The target was a cupin type-2 domain-containing protein.

Target sequence: MNGYTTNIEEDTLENEDYRRVLYTGEHTQLVLMTLPPGEEIGLETHDEHDQFIRVEEGSAQVVLDKEEVSLGDDDIVIIPAGVEHNVTNTADETDLKLYTLYSPPEHPDGTVHETKQDEDH

Starting minibinder sequence: SLEEVRERLMARIIVLARKNRALRAQLRAVRESGGGGEERRRLERQYAVVMRQLRPVYAARRENKRARKAAAARQ

A model of the two together, with the target as the first chain:
Amino acid sequence: MNGYTTNIEEDTLENEDYRRVLYTGEHTQLVLMTLPPGEEIGLETHDEHDQFIRVEEGSAQVVLDKEEVSLGDDDIVIIPAGVEHNVTNTADETDLKLYTLYSPPEHPDGTVHETKQDEDH
Amino acid sequence: SLEEVRERLMARIIVLARKNRALRAQLRAVRESGGGGEERRRLERQYAVVMRQLRPVYAARRENKRARKAAAARQ
Repeated sequence: MNGYTTNIEEDTLENEDYRRVLYTGEHTQLVLMTLPPGEEIGLETHDEHDQFIRVEEGSAQVVLDKEEVSLGDDDIVIIPAGVEHNVTNTADETDLKLYTLYSPPEHPDGTVHETKQDEDH
Repeated sequence: SLEEVRERLMARIIVLARKNRALRAQLRAVRESGGGGEERRRLERQYAVVMRQLRPVYAARRENKRARKAAAARQ
């Protein structure tokens, strides 16, 4: 098959891993993320990547440099390269289900982190 | 109503997702110990049961979300 197709809503909702790389192309990487209640990605800057994030289900607070925005179901944010950011699941009881595109790829192909702690390995 | 259905589905998802997280943590611990073949298989069976319950709830949630969007578009 030339290219990649999936049902991204189904994949994102059914994902249980903190981070799971679904597809790595030359210029784009598709990644699923699930953040348990209160979890955060952590403050970081990607100097060489733009990052698109869409919330499939949940409530997120996104920090962009010093500004904050709230995202709910179906909302997106695009984080340009060089912008310091964080994403936090602000809900008390529900997971935040999102998918993201890195342009270009950020993580090794096939990366799976079952929990946030796994990303340090 | 569509909103009442949404609330019931979310309550169900919260319970099932919590069970899933606990089972995944237990499976991880057994795998890291290098033992517990029967315990691992028991946990895997329990995880499969929870997933069989969870998948149709997610499917219903997707259908409910599409219905809510369609109702909003008709406004």

All structures and outcomes here were computed predictions, untested by experiment.

## Design 1

In the binder, Arg21 went to Tyr and Lys65 to Met. Arg21 had formed a salt bridge with target Asp95, and Lys65 with target Glu56 and Asp74. Predicted affinity fell sharply. The binder could not be placed reliably, perhaps because neutral side chains could not sustain those charge pairs.

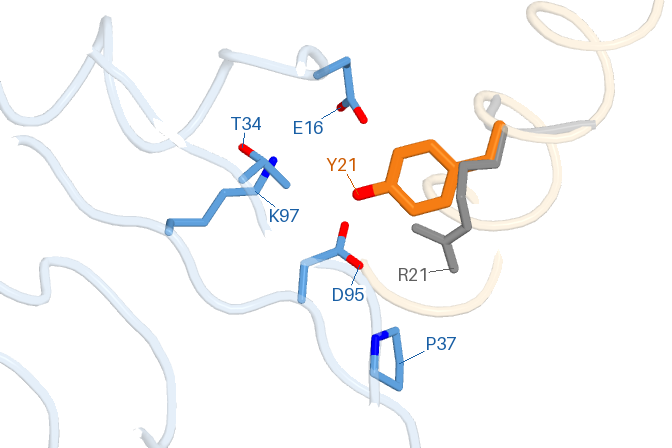
Arg21 to Tyr, overlaid on the earlier pose, with the old side chain gray, the new one orange and target residues, including Pro37 and Asp95, blue. Throughout, dashed lines are the polar contacts of just the one model drawn; the text goes by what most predictions agree on, which may be fewer bonds.

## Design 2

The replacements were Val5 to Ile, Arg62 to Val, Lys65 to Tyr and Lys69 to Arg. Val5 had no steady partner, Arg62 lay against target Glu9, Glu10 and Leu13, and both lysines paired with target Asp74. This design underperformed badly in silico. Its placement was uncertain, with the lost charge at 65 one suspect.

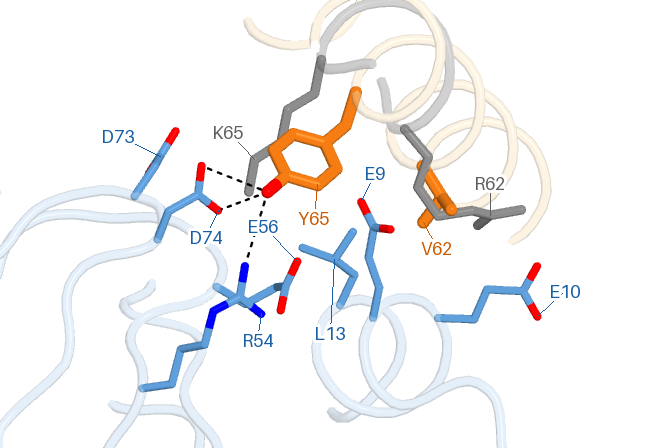
Lys65 to Tyr and Arg62 to Val, near target Leu13, Glu56 and Asp74.

## Design 3

Asn20 to Ser and Arg21 to Ser accompanied Arg61 to Gln and Lys65 to Arg. Asn20 had grazed target Glu16, while the others made salt bridges, Arg61 with target Glu57 and Asp73. The result was inferior by the score. No dependable pose emerged, possibly because two positive charges were gone.

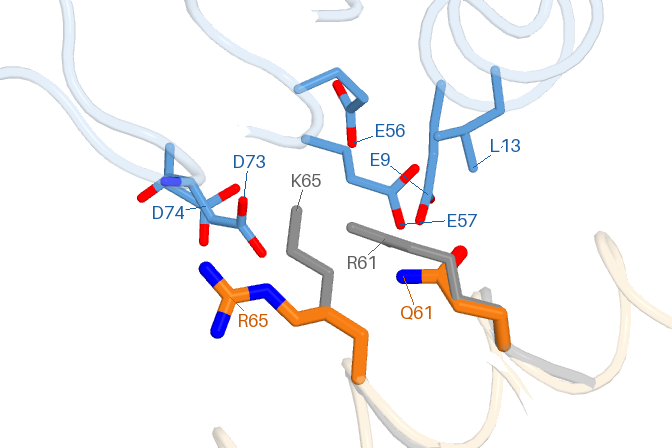
Lys65 to Arg and Arg61 to Gln, overlaid near target Glu56, Glu57 and Asp73.

## Design 4

Arg28 to Lys altered a partner of target Asp118, and Arg62 to Trp a neighbour of target Leu13. Predicted affinity was lower. Tryptophan may have been too bulky, but the pose was too uncertain to tell.

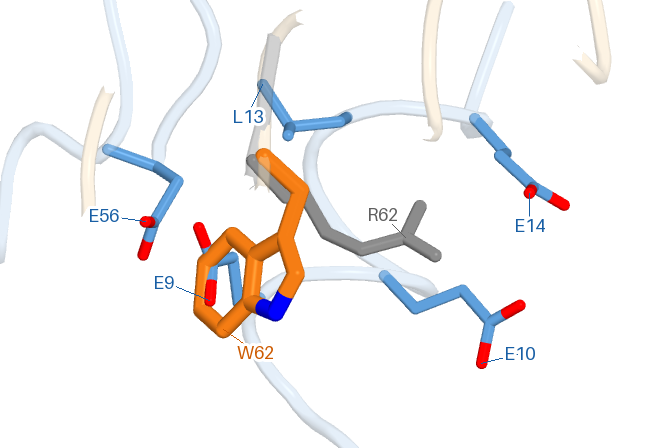
Arg62 to Trp, overlaid near target Glu9, Glu10 and Leu13.

## Design 5

Arg61 to His and Arg62 to Met changed two residues resting against target Leu13. Predicted affinity rose, and this became the working design. His61 hydrogen-bonded to target Glu57, and Met62 covered target Glu10 and Leu13. Flexible, nonpolar methionine plausibly suited the leucine, although neither replacement was tested alone.

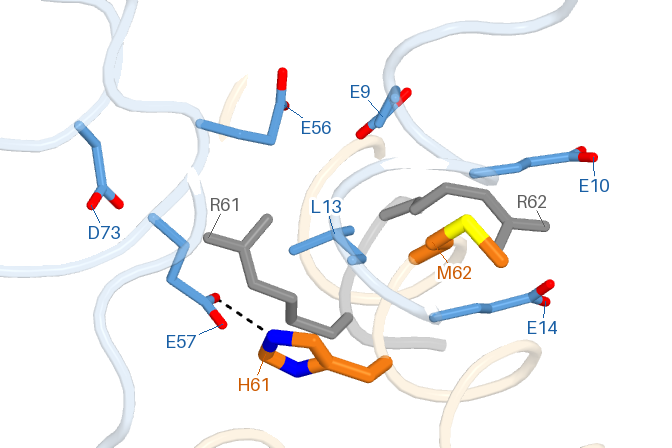
Arg62 to Met and Arg61 to His, beside target Glu10, Leu13 and Glu57.

## Design 6

Met51 to Arg changed a residue without a steady partner, and His61 to Tyr one bonded to target Glu57. The pair outperformed the working design in silico and was kept. Tyr61 preserved the hydrogen bond, and Arg51 brushed target Glu16. Added positive charge near an acidic loop may have helped.

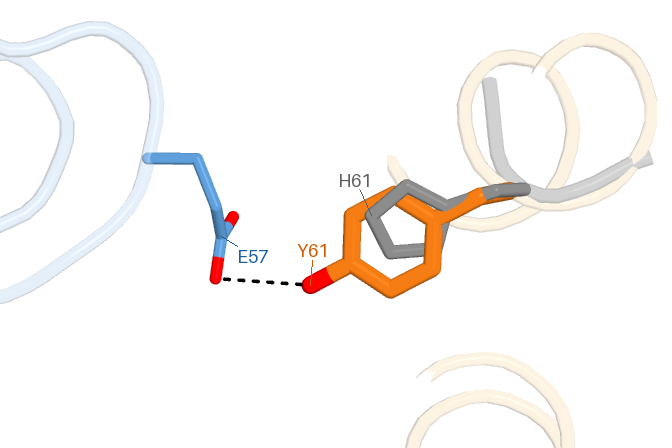
His61 to Tyr, beside target Glu57.

## Design 7

Ala17 to Ser, Tyr47 to His and Arg52 to Gly came with Tyr61 to Arg. The first three had little or no target contact, while Tyr61 held target Glu57. The design was superior by the score, and all four were carried forward. Arg61 formed salt bridges with target Glu9, Glu56, Glu57 and Asp73, and His47 hydrogen-bonded to target Glu16. Either could explain the gain, since both complemented acidic side chains.

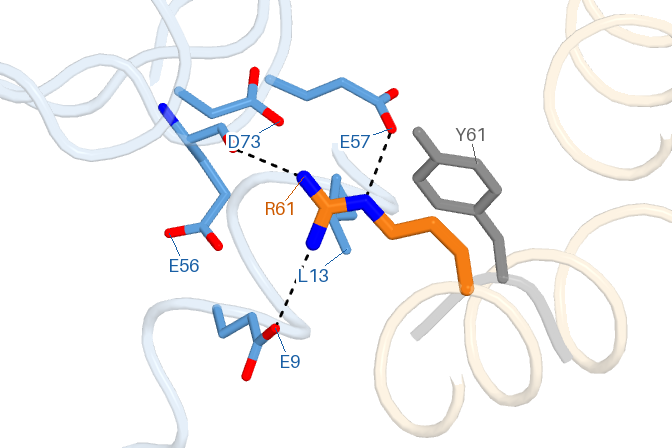
Tyr61 to Arg, among target Glu9, Glu56, Glu57 and Asp73.

## Design 8

Next came Arg24 to Ser, Arg28 to Tyr, His47 to Lys and Met62 to Val. On the target, Arg24 had engaged Glu16 and Asp17, Arg28 Glu114, His47 Glu16, and Met62 the Leu13 patch. Predicted affinity fell. The pose shifted, with Ser24 reaching target Glu114 and Val62 losing target Glu9. Removing the arginines' salt bridges probably contributed.

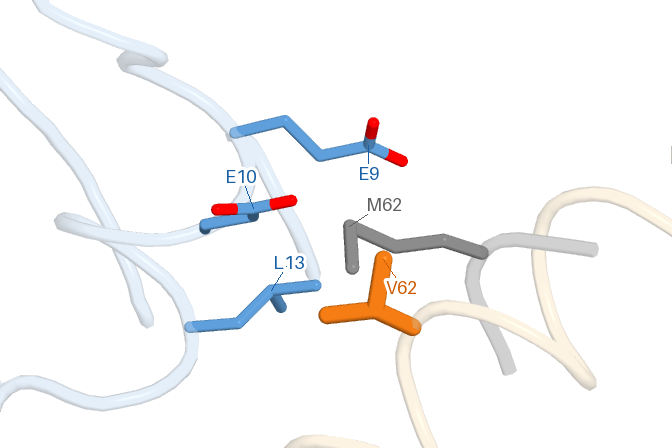
Met62 to Val, beside target Glu9, Glu10 and Leu13.

## Design 9

Met10 to Tyr and Met62 to Tyr replaced side chains lying against target Glu57 and the Leu13 patch, respectively. The outcome was far inferior by the score. Tyr10 hydrogen-bonded to target Asp73, but Tyr62 retained only target Glu9. Rigid rings may have fitted less well than methionine.

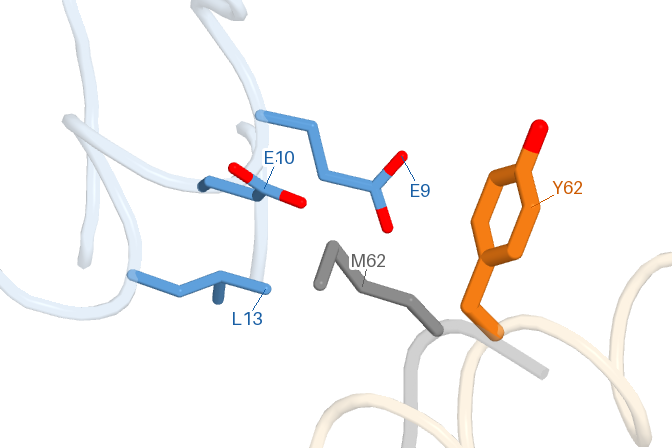
Met62 to Tyr, near target Glu9, Glu10 and Leu13.

## Design 10

This design combined Arg51 to Met, Pro56 to Val, Arg61 to Tyr and Met62 to Arg. On the target, Arg51 by now held Glu14 and Glu16, Arg61 the acidic cluster and Met62 the Leu13 patch; Pro56 had no steady partner. It underperformed in silico. Arg62 packed much as methionine had, but the salt bridges from 51 and 61 vanished, a likely cost.

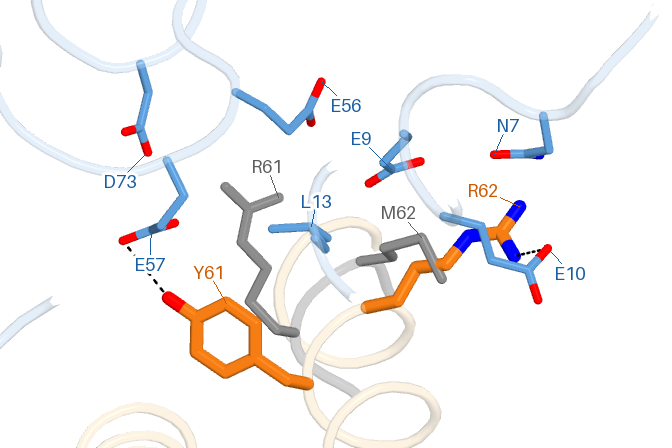
Met62 to Arg and Arg61 to Tyr, near target Leu13 and Glu57.

## Design 11

Arg18 to Gln, Arg28 to Asn and Lys69 to Arg changed the partners of target Glu93, Glu114 and Asp74. Tyr58 to Phe changed a residue that covered target Leu13 and Glu14 and hydrogen-bonded to the Leu13 backbone. Predicted affinity was much lower. Arg69 added target Glu9, but Gln18 lost steady contact and Phe58 kept only target Glu14. The losses apparently outweighed the new salt bridge.

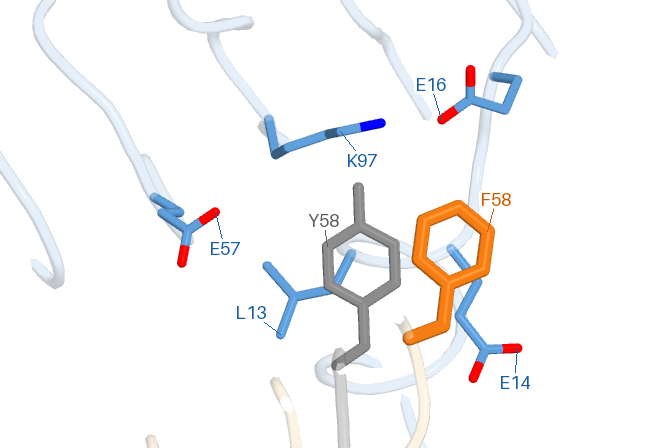
Tyr58 to Phe, beside target Leu13 and Glu14.

## Design 12

The replacements were Ile14 to Met, Ser17 to Glu, Arg28 to Glu and Tyr58 to Ile, at sites facing target Glu93, Asp95, Glu114 and Leu13, respectively. Predicted affinity was essentially unchanged, and the working design stayed. Ile58 covered target Leu13 and Glu14, hinting that nonpolar packing could stand in for tyrosine. Glu17 paired with target Lys97, perhaps offsetting repulsion between the new glutamates and target aspartates.

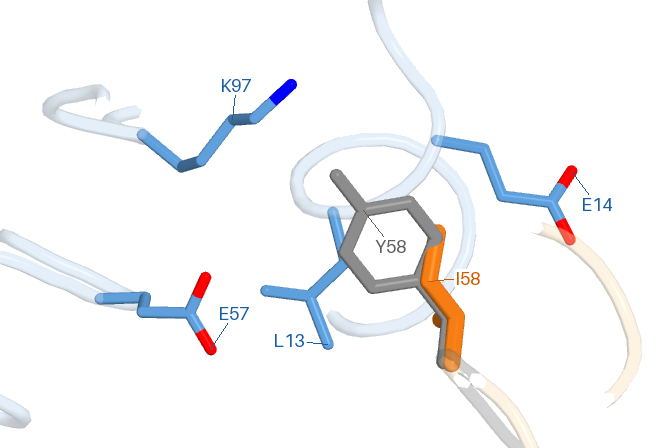
Tyr58 to Ile, beside target Leu13 and Glu14.

## Design 13

Met10 to Gln altered a contact with target Glu57, and Lys65 to Trp the partner of target Glu56 and Asp74. In silico, the design underperformed by a wide margin. It had no trustworthy pose, like every earlier design that replaced Lys65, suggesting that this lysine mattered.

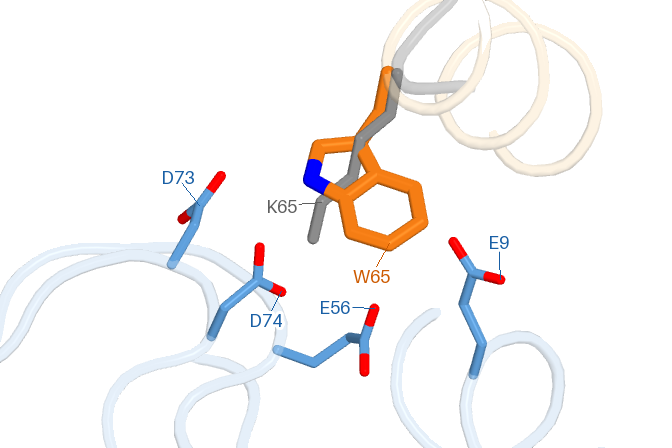
Lys65 to Trp, overlaid near target Glu56 and Asp74.

## Design 14

Tyr58 to Asp was paired with Arg66 to His. Tyr58 had covered target Leu13 and Glu14, while Arg66 scarcely reached target Glu9. Predicted affinity fell steeply. His66 hydrogen-bonded to that glutamate, but Asp58 lost the leucine, and binder Arg61 lost target Asp73. A carboxylate probably suited neither the leucine nor its acidic neighbours.

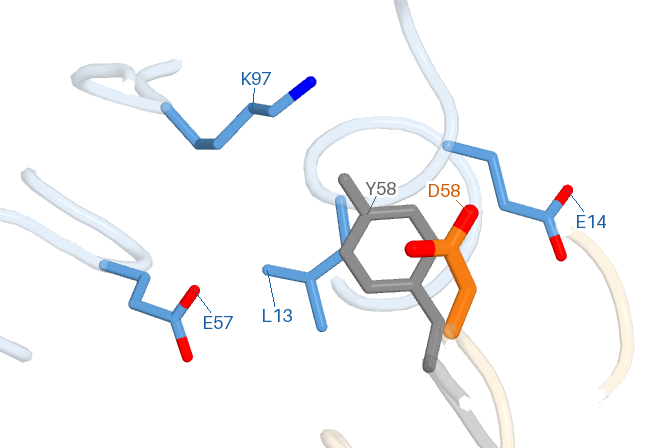
Tyr58 to Asp, near target Leu13, Glu14 and Glu57.

## Design 15

Ile14 to His, Ser17 to Leu, Arg24 to Glu and Arg66 to Met came together. Ile14 had touched target Glu93, Arg24 had paired with target Glu16 and Asp17, and the others made marginal contacts. By the score, the design was greatly inferior. It adopted a different pose, with Leu17 on the target's Leu13 patch. Charge reversal at 24 may have driven it off the acidic loop.

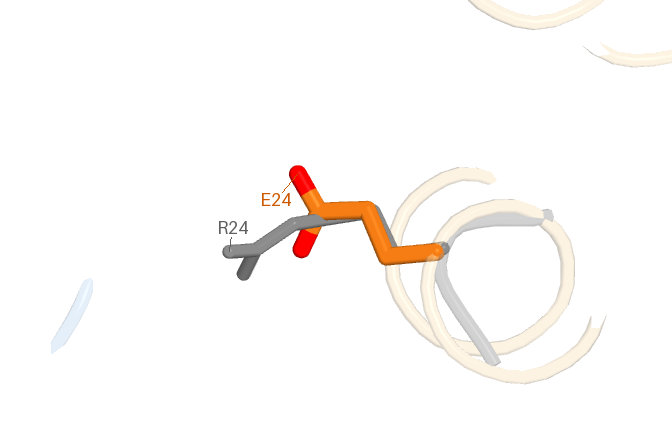
Arg24 to Glu, with the old binder laid onto the new pose.

## Design 16

This design carried Ser17 to Arg, Arg18 to Asn, Asn20 to His and Tyr58 to Lys. The old residues had faced target Asp95, Glu93, Glu16 and Leu13, respectively. Predicted affinity was lower. Arg17 paired with target Asp95 and Lys58 with target Glu16, but these salt bridges seemingly could not repay the loss of Arg18's bridge and Tyr58's packing.

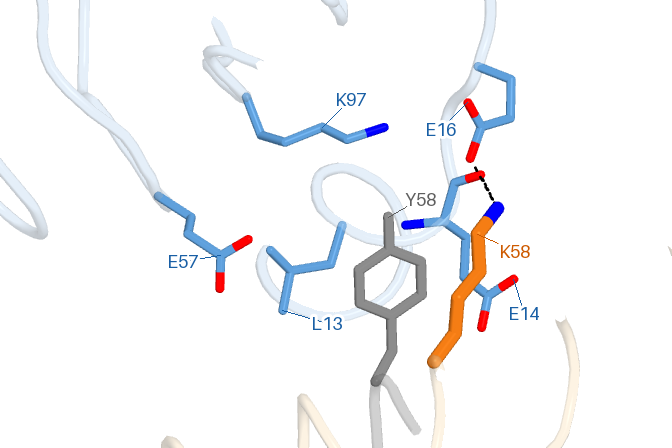
Tyr58 to Lys, near target Leu13, Glu14 and Glu16.

## Design 17

Met10 to Gln and Tyr58 to Arg changed contacts with target Glu57 and with target Leu13 and Glu14. The pair underperformed in silico. Gln10 only grazed target Thr94, while Arg58 paired with target Glu57 close to target Lys97. Repulsion from that lysine, or binder Arg61's lost packing against the leucine, may have been responsible.

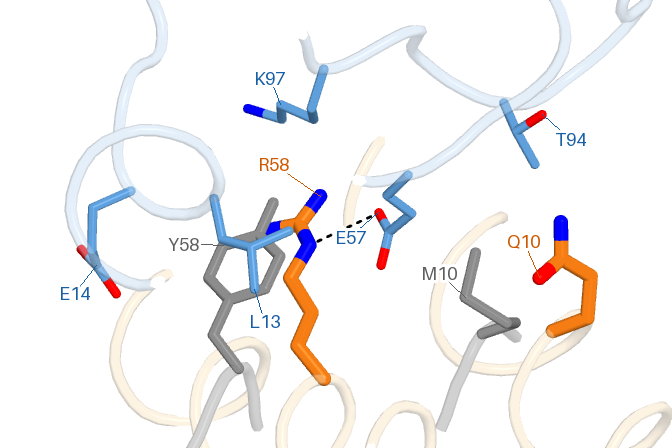
Tyr58 to Arg and Met10 to Gln, near target Glu57, Thr94 and Lys97.

## Design 18

Arg21 to Ile, His47 to Asn, Tyr58 to Phe and Arg61 to Val replaced partners of the target's Asp95, Glu16, Leu13 and acidic cluster, respectively. Predicted affinity was far lower. No reliable pose remained, plausibly because both arginines gave way to uncharged side chains.

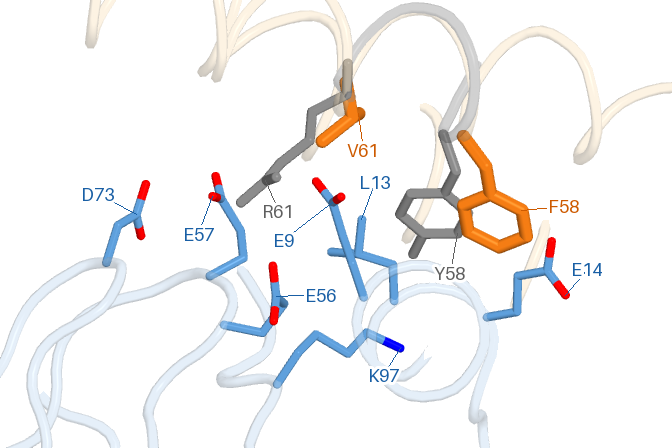
Arg61 to Val and Tyr58 to Phe, near target Leu13, Glu57 and Asp73.

## What the predictions favored

Design 7 was the best overall, far superior to the start by the score. Its net replacements were Ala17 to Ser, Tyr47 to His, Met51 to Arg, Arg52 to Gly and Arg62 to Met.

Final sequence: SLEEVRERLMARIIVLSRKNRALRAQLRAVRESGGGGEERRRLERQHAVVRGQLRPVYAARMENKRARKAAAARQ

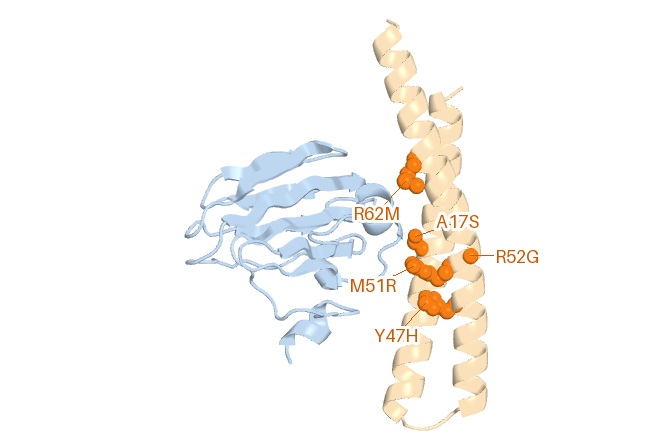
The final complex, with the target pale blue, the binder pale orange and side chains that differ from the start as orange spheres.

The predictions favored positive side chains across this acidic surface, although no replacement was tested alone. Binder Arg61 engaged target Glu9, Glu56, Glu57 and Asp73, beside Lys65, which held target Glu56 and Asp74. Binder Arg24 and Arg51, with hydrogen bonds from Asn20 and His47, surrounded target Glu16. Binder Arg18, Arg21 and Arg28 paired with target Glu93, Asp95 and Glu114.

Around target Leu13, the predictions favored nonpolar packing: flexible methionine at binder position 62, and tyrosine, or possibly isoleucine, at 58. They argued against aromatic rings at 62, either charge at 58, an acid at 24, and giving up Met10 or Lys65.